Sequence variants of an antibody Fv designed against a chagasin domain protein

The target was the proteinase inhibitor I42 chagasin domain-containing protein from the PVC group: MDQKFEGTPKAALRLEGRKVIRADVENNWGSRMQWKVSRDGKELATVGAGIEPAFEHADATPGKYEIVLQMFKYVSYAKDKDGKFTASLYVDISTPVTYTL

The starting Fv, numbered sequentially along each chain, was: VH: EVQLVQSGAEVKKPGASVKVSCKASGYTFTRYSIHWVRQAPGQGLEWIGGIYPRNGETKYRQKFQGRVTMTADTSTSTVYMELSSLRSEDTAVYYCARDYANSSFFGILRALDVWGQGTLVTVSS VL: DVQVTQSPSSLSASVGDRVTITCRSSQSVDPDIPHNDLSWYLHKPGKAPQLLIYEISERVSGVPDRFSGSGSGTDFTLTISSLQPEDFATYYCMQTYGGSATFGQGTKVEIK

Co-folded model of the target and the binder:
């Protein structure tokens, strides 16, 4: 199925303490989303996002945390013999939020 | 709180039509599609179709094509489903439900996260 | 049209049992893209259906962690790791594809 996209997806994030809350996604492609969590410049985890706008990472290790929302983008509509897209990646759709523990 | 509230039960004779309403609240009505699902007595869930309220675009299950019409009134945040030429096998509980994926266009349907309470439609002679 | 088949149609189990329900689709599922997803619902008589799992394995907030989803391609499983009395219900899988949805026929879970 071909899908026409309008614009670039974006979502504003805000913090309530260590809880990250996303606004509705503007120009939503409808692709899968994930939270990317980094500490002191190093990626720690990716966590599936979706229905719930709120996310709180449980790790309390001291450091500077950075959290960004990402959405799956198909870079090409070309598919292999099994119907999978041959080029795709998660891209940032928010500015990161940061907090220090 | 996101809510879908449906109109009350209906009793109809074969050959009549029924129109069920589904009033949405607690979210941006025009950005989420609304879908109708029914369950006849002793049967499973059956998807009927859906509507994208922003522009009124619809898609229906083929077996209902020609008998079902879905409309949206953005001023009241209400979706309607009308089913015509009723038969006894149309006796069912009818649910409206929201797709959780907000969208800029129709065609995104991922999962039905919020459901109305259901409307019993009874078709009997 | 996409065909979705659940098994078993019904089962009886005791509290504490592990329950497995399977779902097979004629159309491969890829939840990364916007129009191709597999979700699981719980339905009790007199109540609205309740979404349990979407994107094959993502649990909705508030759904107990004894519920899990797995699978890929065309074969999917809902697992209840330790059945509780409130889990007596009918369970449905649903595939979305191309803006349409197809439910499996349902699996009725009865507590012995």
């Amino acid at each position: 199925m071909d899908q026409k996209f309008e614009g670039t997806p974006k979502a504003a994030l805000r913090l309530e303490g260590r809880k990250v809350i996303r606004a509705d996604v503007e120009n939503n492609w409808g692709s899968r989303m994930q939270w990317k969590v980094s500490r002191d410049g190093k990626e720690l985890a990716t966590v599936g996002a979706g229905i719930e706008p709120a996310f709180e990472h449980a790790d309390a290790t001291p450091g500077k945390y950075e959290i960004v929302l990402q959405m799956f983008k198909y870079v090409s509509y070309a598919k292999d013999k099994d119907g999978k897209f041959t080029a795709s990646l998660y891209v940032d759709i928010s500015t990161p939020v940061t907090y220090t523990l | 709180e996101v809510q879908l509230v449906q109109s009350g039960a209906e009793v109809k004779k074969p050959g009549a039509s029924v129109k069920v309403s589904c009033k949405a609240s607690g979210y941006t009505f025009t950005r989420y599609s609304i879908h109708w699902v029914r369950q006849a007595p002793g049967q499973g869930l059956e998807w009927i179709g859906g509507i994208y309220p922003r522009n009124g675009e619809t898609k229906y299950r083929q077996k209902f094509q020609g008998r079902v019409t879905m409309t949206a009134d953005t001023s009241t945040s209400t979706v309607y489903m009308e089913l015509s030429s009723l038969r006894s096998e149309d006796t069912a509980v009818y649910y409206c439900a929201r797709d959780y994926a907000n969208s800029s266009f129709f065609g995104i349907l991922r999962a039905l996260d919020v459901w109305g309470q259901g409307t019993l439609v009874t078709v009997s002679s | 049209d996409v065909q979705v088949t659940q098994s078993p149609s019904s089962l009886s189990a005791s509290v504490g049992d592990r329950v497995t329900i399977t779902c097979r689709s004629s159309q491969s599922v890829d939840p990364d893209i916007p129009h191709n997803d597999l979700s699981w619902y719980l339905h009790k008589p007199g109540k609205a259906p309740q979404l349990l799992i979407y994107e094959i394995s993502e649990r909705v907030s508030g759904v107990p962690d004894r519920f899990s989803g797995s699978g890929s391609g065309t074969d999917f499983t809902l697992t209840i790791s330790s059945l509780q009395p409130e889990d007596f219900a009918t369970y449905y899988c649903m595939q979305t594809y191309g803006g349409s949805a197809t439910f499996g026929q349902g699996t009725k879970v009865e507590i012995k």

All structures and binding effects described here were computed, and none was measured.

The first trial concerned heavy Y100M, which was predicted to help binding and became the baseline. Like the tyrosine, this CDR-H3 methionine lay against target Ile51, suggesting that a flexible hydrophobic side chain could also serve there. Nearby, heavy Ser104 and Phe105 gained contact with target Asn28, although heavy Asn102 lost a hydrogen bond to it.

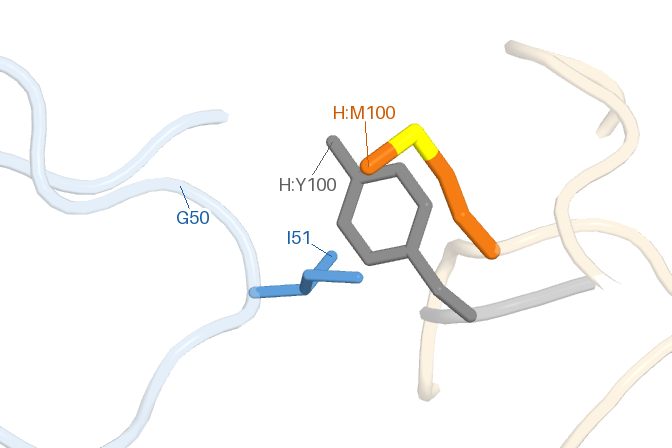
Heavy Y100M beside target Gly50 and Ile51, with the old side chain gray, the new one orange and target residues blue. Each close-up shows one of several predicted models, with close polar atoms joined by dashes; the text goes by what most predictions agree on, which may be fewer bonds.

With heavy M100Y, S103G and F105T together, predicted binding grew stronger, and this variant became the baseline. Tyrosine returned to target Ile51, while heavy Thr105 gave up the phenylalanine's contacts with target Glu6 and Asn27 to Trp29. The pose shifted, and heavy Asn102 and Arg110 gained hydrogen bonds to the target backbone at Val25 and Gly30. The smaller residues may have let CDR-H3 settle differently, but no mutation could be credited alone.

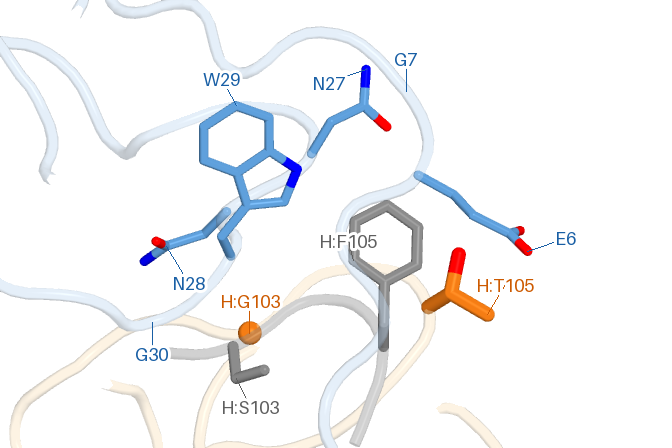
Heavy F105T and S103G with target Glu6 and Asn27 to Gly30.

Heavy K59Q and Y100N with light D30L greatly hindered modelled binding. Heavy position 59 still had no lasting contact, heavy Asn100 still met target Ile51, and light Leu30, like the aspartate, only grazed target Phe85. A polar amide may have suited the isoleucine poorly, but the contacts did not explain so large a loss.

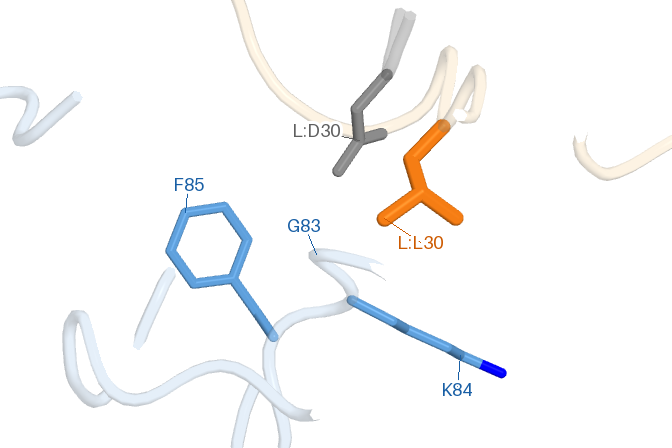
Light D30L near target Lys84 and Phe85.

The heavy Y100R variant was expected to bind far worse. The tyrosine had rested on target Ile51, whereas the arginine variant could not be placed reliably on the target. Since methionine and tyrosine had both been accommodated, this hydrophobic site probably disfavored a charge.

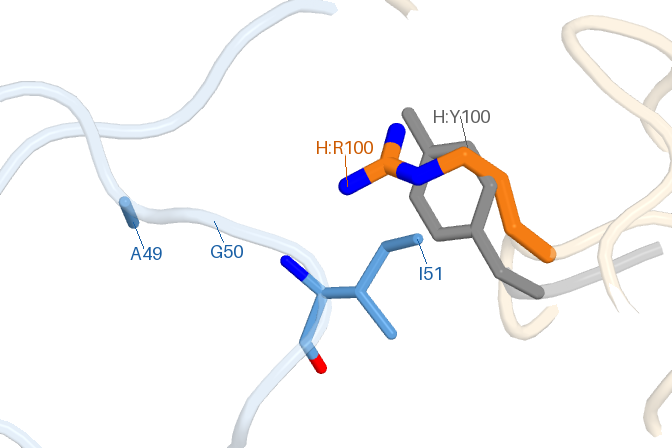
Heavy Y100R with target Ala49, Gly50 and Ile51.

The next trial combined heavy K59W and R110T with light P34N, and was predicted to hurt binding severely. In the baseline, heavy Arg110 had hydrogen-bonded to the backbone of target Gly30, and light Pro34 had lain against target Gln3, Gly30 and Ser31. No dependable model of the new complex emerged, perhaps because both chains lost their hold on the same target loop.

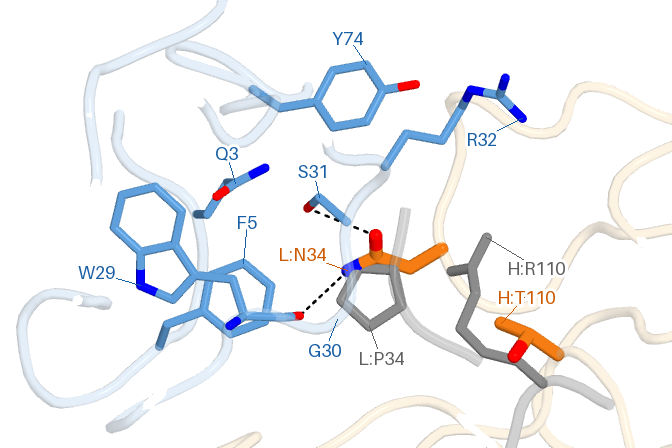
Light P34N and heavy R110T around target Gln3 and Trp29 to Arg32.

For heavy G107A with light H35A and Y54R, computed binding strength shrank sharply, and the binding geometry became uncertain. Of the replaced residues, only the framework residue light Tyr54 had made substantial contact, covering target Gly50 and Ile51 and hydrogen-bonding to the latter's backbone. Its loss was the likeliest cause, though it was not tested alone.

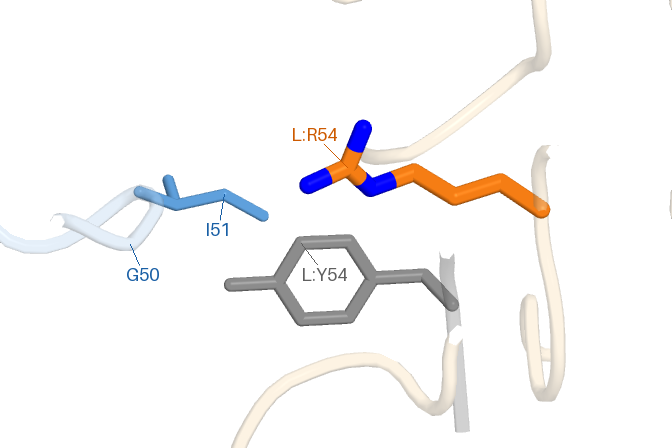
Light Y54R beside target Gly50 and Ile51.

Heavy S104I hindered predicted binding. The serine had touched target Asn27 and hydrogen-bonded to the backbone of target Asn28, whereas the isoleucine merely leaned on Asn28. Added hydrophobic bulk apparently could not replace a small hydroxyl against this polar loop.

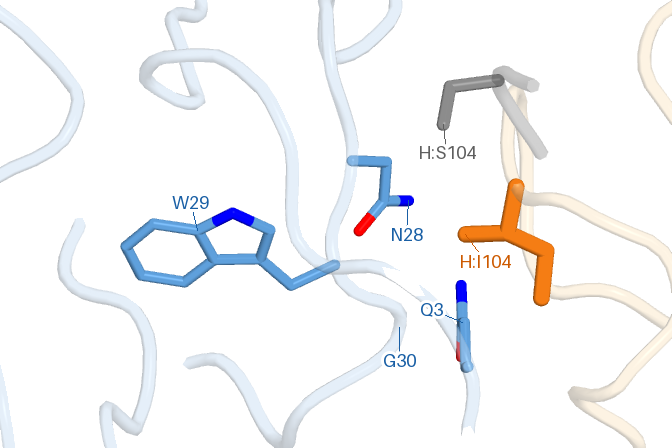
Heavy S104I near target Asn28 to Gly30, with the old binder laid onto the new pose.

The light H35S variant was expected to bind worse. Both histidine and serine only brushed target Gln3, and the variant even gained contacts elsewhere, so the interface offered no clear explanation.

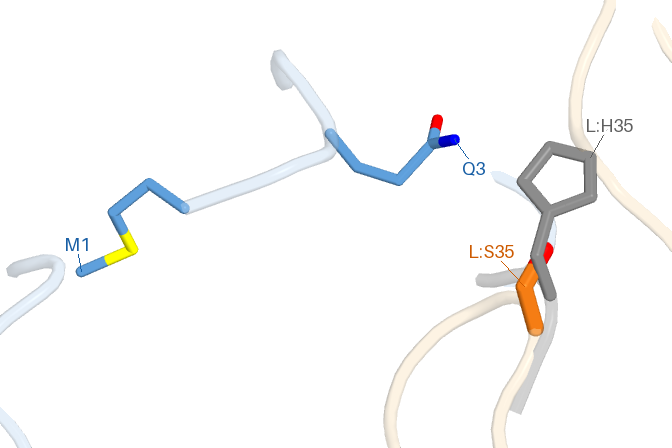
Light H35S with target Met1 and Gln3.

Heavy R110L was then tried with light D32Y and G98T, a set that badly hurt modelled binding. The leucine lost the arginine's hydrogen bond to target Gly30. Light Tyr32 lay against target Arg32 and Phe72 but lacked the aspartate's salt bridge and backbone hydrogen bond to that arginine, while light Thr98 made no stable contact. The lost polar bonds plausibly mattered, but their effects could not be separated.

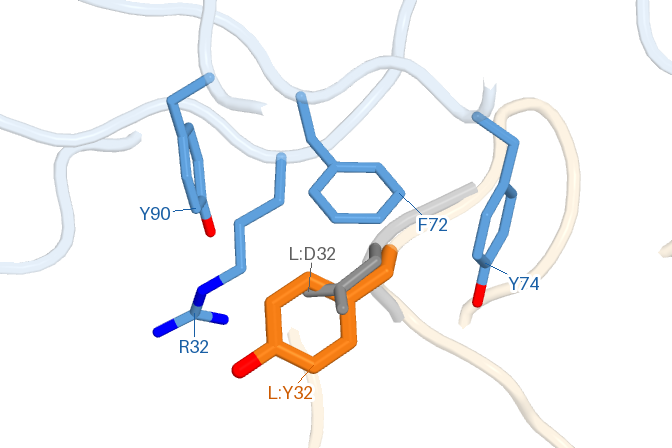
Light D32Y among target Arg32, Phe72, Tyr74 and Tyr90.

For light D32N, I33W and G99F, predicted binding strength grew, and all three entered the baseline. Light Ile33 had touched target Tyr74 and Phe85; the tryptophan kept both and reached target Lys4, Phe5 and Tyr77, its broad ring seemingly suited to this largely aromatic patch. Light Asn32 gave up the bonds to target Arg32 and rested on target Phe72 and Tyr74, and light Asp30 gained a hydrogen bond to that tyrosine. Light Phe99 found no steady partner. This trial alone could not apportion the gain.

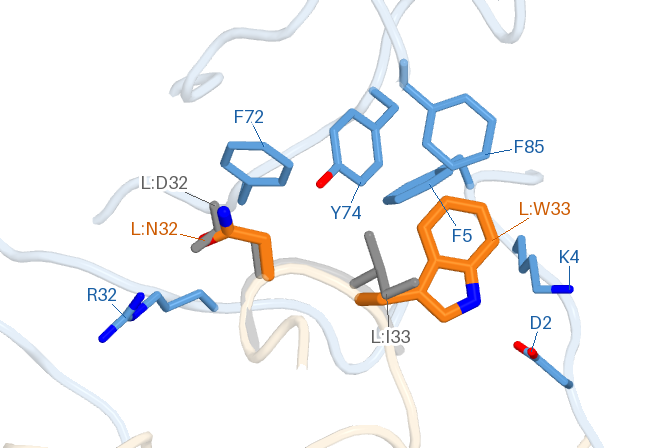
Light I33W and D32N with target Lys4, Phe5, Arg32, Phe72, Tyr74 and Phe85.

In this binder, light D30E strongly hindered computed binding. The aspartate's hydrogen bond to target Tyr74 gave way to a glancing contact, and heavy Asn102 and light Glu55 lost hydrogen bonds elsewhere. Because the charge was unchanged, side-chain length was probably what mattered.

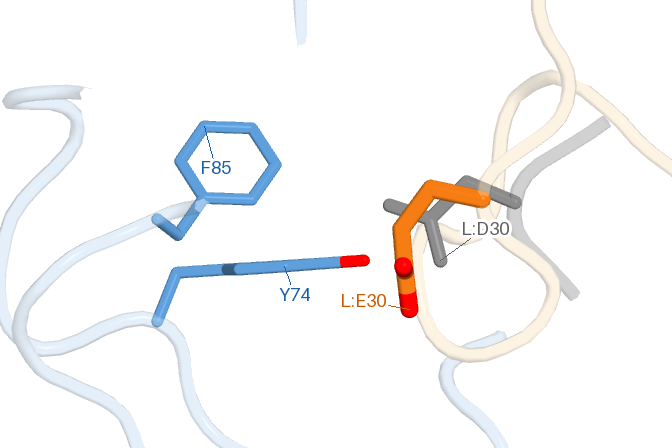
Light D30E beside target Tyr74 and Phe85.

The light N32D variant was predicted to bind worse. Aspartate recovered the salt bridge and backbone hydrogen bond with target Arg32 and kept target Phe72, but no longer lay against target Tyr74. This reversion isolated a preference for asparagine next to light Trp33, suggesting that a neutral amide against the aromatic patch was worth more than the ion pair.

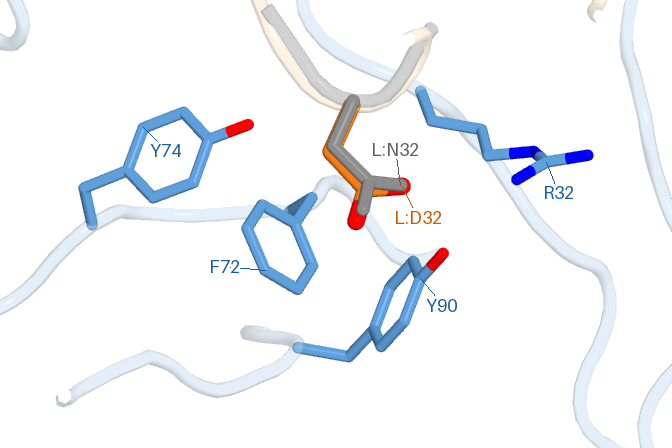
Light N32D with target Arg32, Phe72, Tyr74 and Tyr90.

Another trial examined heavy I108D, which hurt modelled binding. Both side chains sat against target Gly30, so no lost contact accounted for the result. One possible cost was stripping water from a carboxylate that had no charged partner on the target.

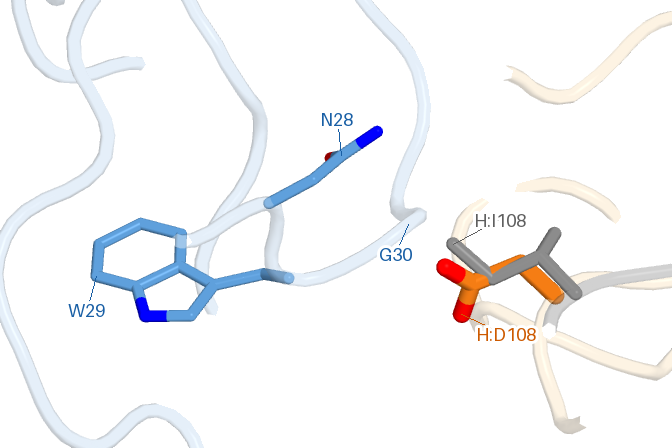
Heavy I108D beside target Asn28, Trp29 and Gly30.

With heavy N102Y and F106N and light P34H, predicted binding strength fell steeply. Heavy Tyr102 retained a main-chain hydrogen bond to target Asn28 but lost the asparagine's bond to the backbone of target Val25. Heavy Asn106 gained a hydrogen bond to target Gln3, and light His34 traded the proline's contact with target Gly30 for contact with Phe5 and a bond to the Trp29 backbone. Losing the asparagine's bond or the proline's rigidity may have outweighed these additions.

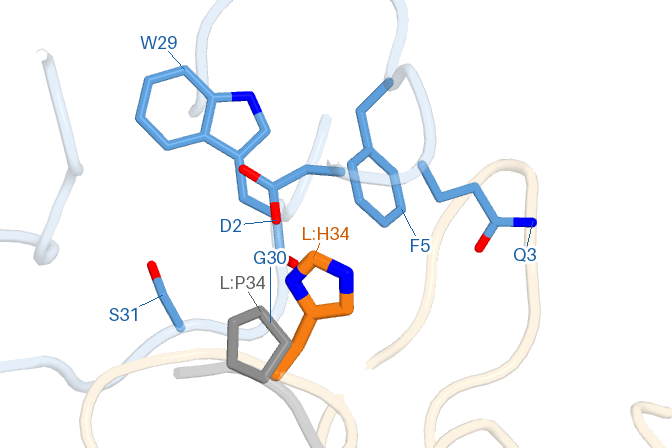
Light P34H with target Phe5, Trp29 and Gly30.

Heavy S104K greatly hindered computed binding. The lysine only skimmed target Asn27 and Asn28, without the serine's hydrogen bond to the target backbone. Together with the isoleucine result, this suggested that the site needed a short hydrogen-bonding side chain.

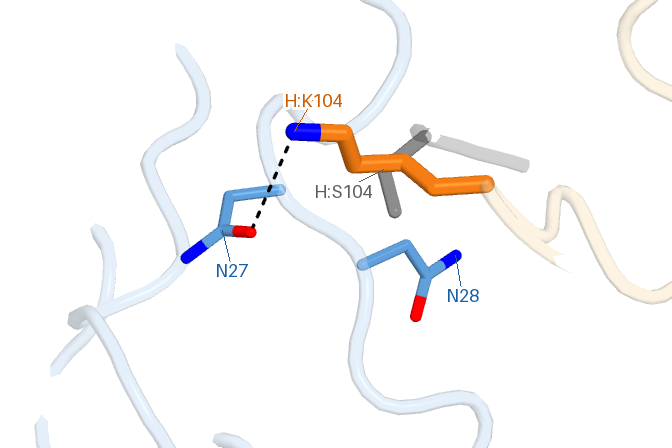
Heavy S104K beside target Asn27 and Asn28.

The variant carrying heavy Y52L and F106L with light N32D was expected to bind far worse. Heavy position 52 made no lasting contact before or after, and heavy Leu106 reached target Trp29. Light Asp32 exchanged the asparagine's aromatic contacts for a backbone hydrogen bond to target Tyr74, while light Asp30 lost its own bond to that residue. N32D had been unfavorable alone and probably contributed, but the share of the heavy mutations remained unknown.

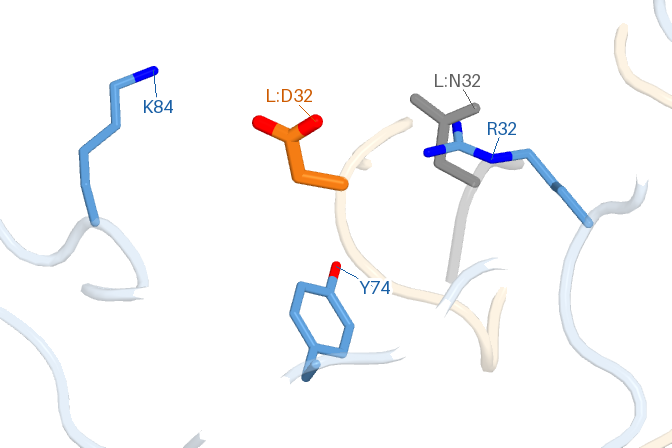
Light N32D near target Arg32, Tyr74 and Lys84, with the old binder laid onto the new pose.

The best design overall carried heavy S103G and F105T and light D32N, I33W and G99F. It was predicted to bind far better than the start, and its interface was modelled with moderate confidence. Its sequence was: VH: EVQLVQSGAEVKKPGASVKVSCKASGYTFTRYSIHWVRQAPGQGLEWIGGIYPRNGETKYRQKFQGRVTMTADTSTSTVYMELSSLRSEDTAVYYCARDYANGSTFGILRALDVWGQGTLVTVSS VL: DVQVTQSPSSLSASVGDRVTITCRSSQSVDPNWPHNDLSWYLHKPGKAPQLLIYEISERVSGVPDRFSGSGSGTDFTLTISSLQPEDFATYYCMQTYGFSATFGQGTKVEIK

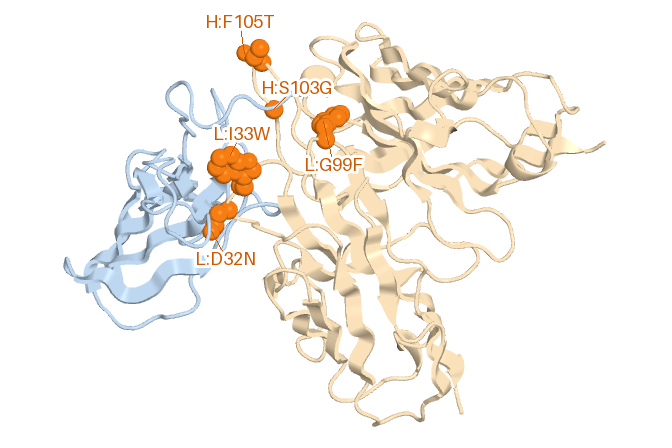
The whole final complex, with the target pale blue, the binder pale orange and side chains that differ from the start as orange spheres.

Taken together, the predictions favored a CDR-H3 that hydrogen-bonded to the target loop from Val25 to Gly30 through heavy Asn102, a small Ser104 and Arg110, with hydrophobic Ile108 alongside and, as a pair, small residues at heavy 103 and 105. Target Ile51 suited tyrosine or methionine at heavy 100, together with light Tyr54. Around target Tyr74, the preferred light CDR-L1 had a short aspartate at 30, a neutral asparagine at 32, a large aromatic at 33 and proline at 34. Salt bridges from heavy Arg31 to target Asp24 and Glu26, and from light Glu55 to target Arg32, also lined the modelled interface, though neither binder residue was varied. Single mutations argued against arginine at heavy 100, bulk at heavy 104, an acid at heavy 108 or light 32, a longer acid at light 30 and serine at light 35.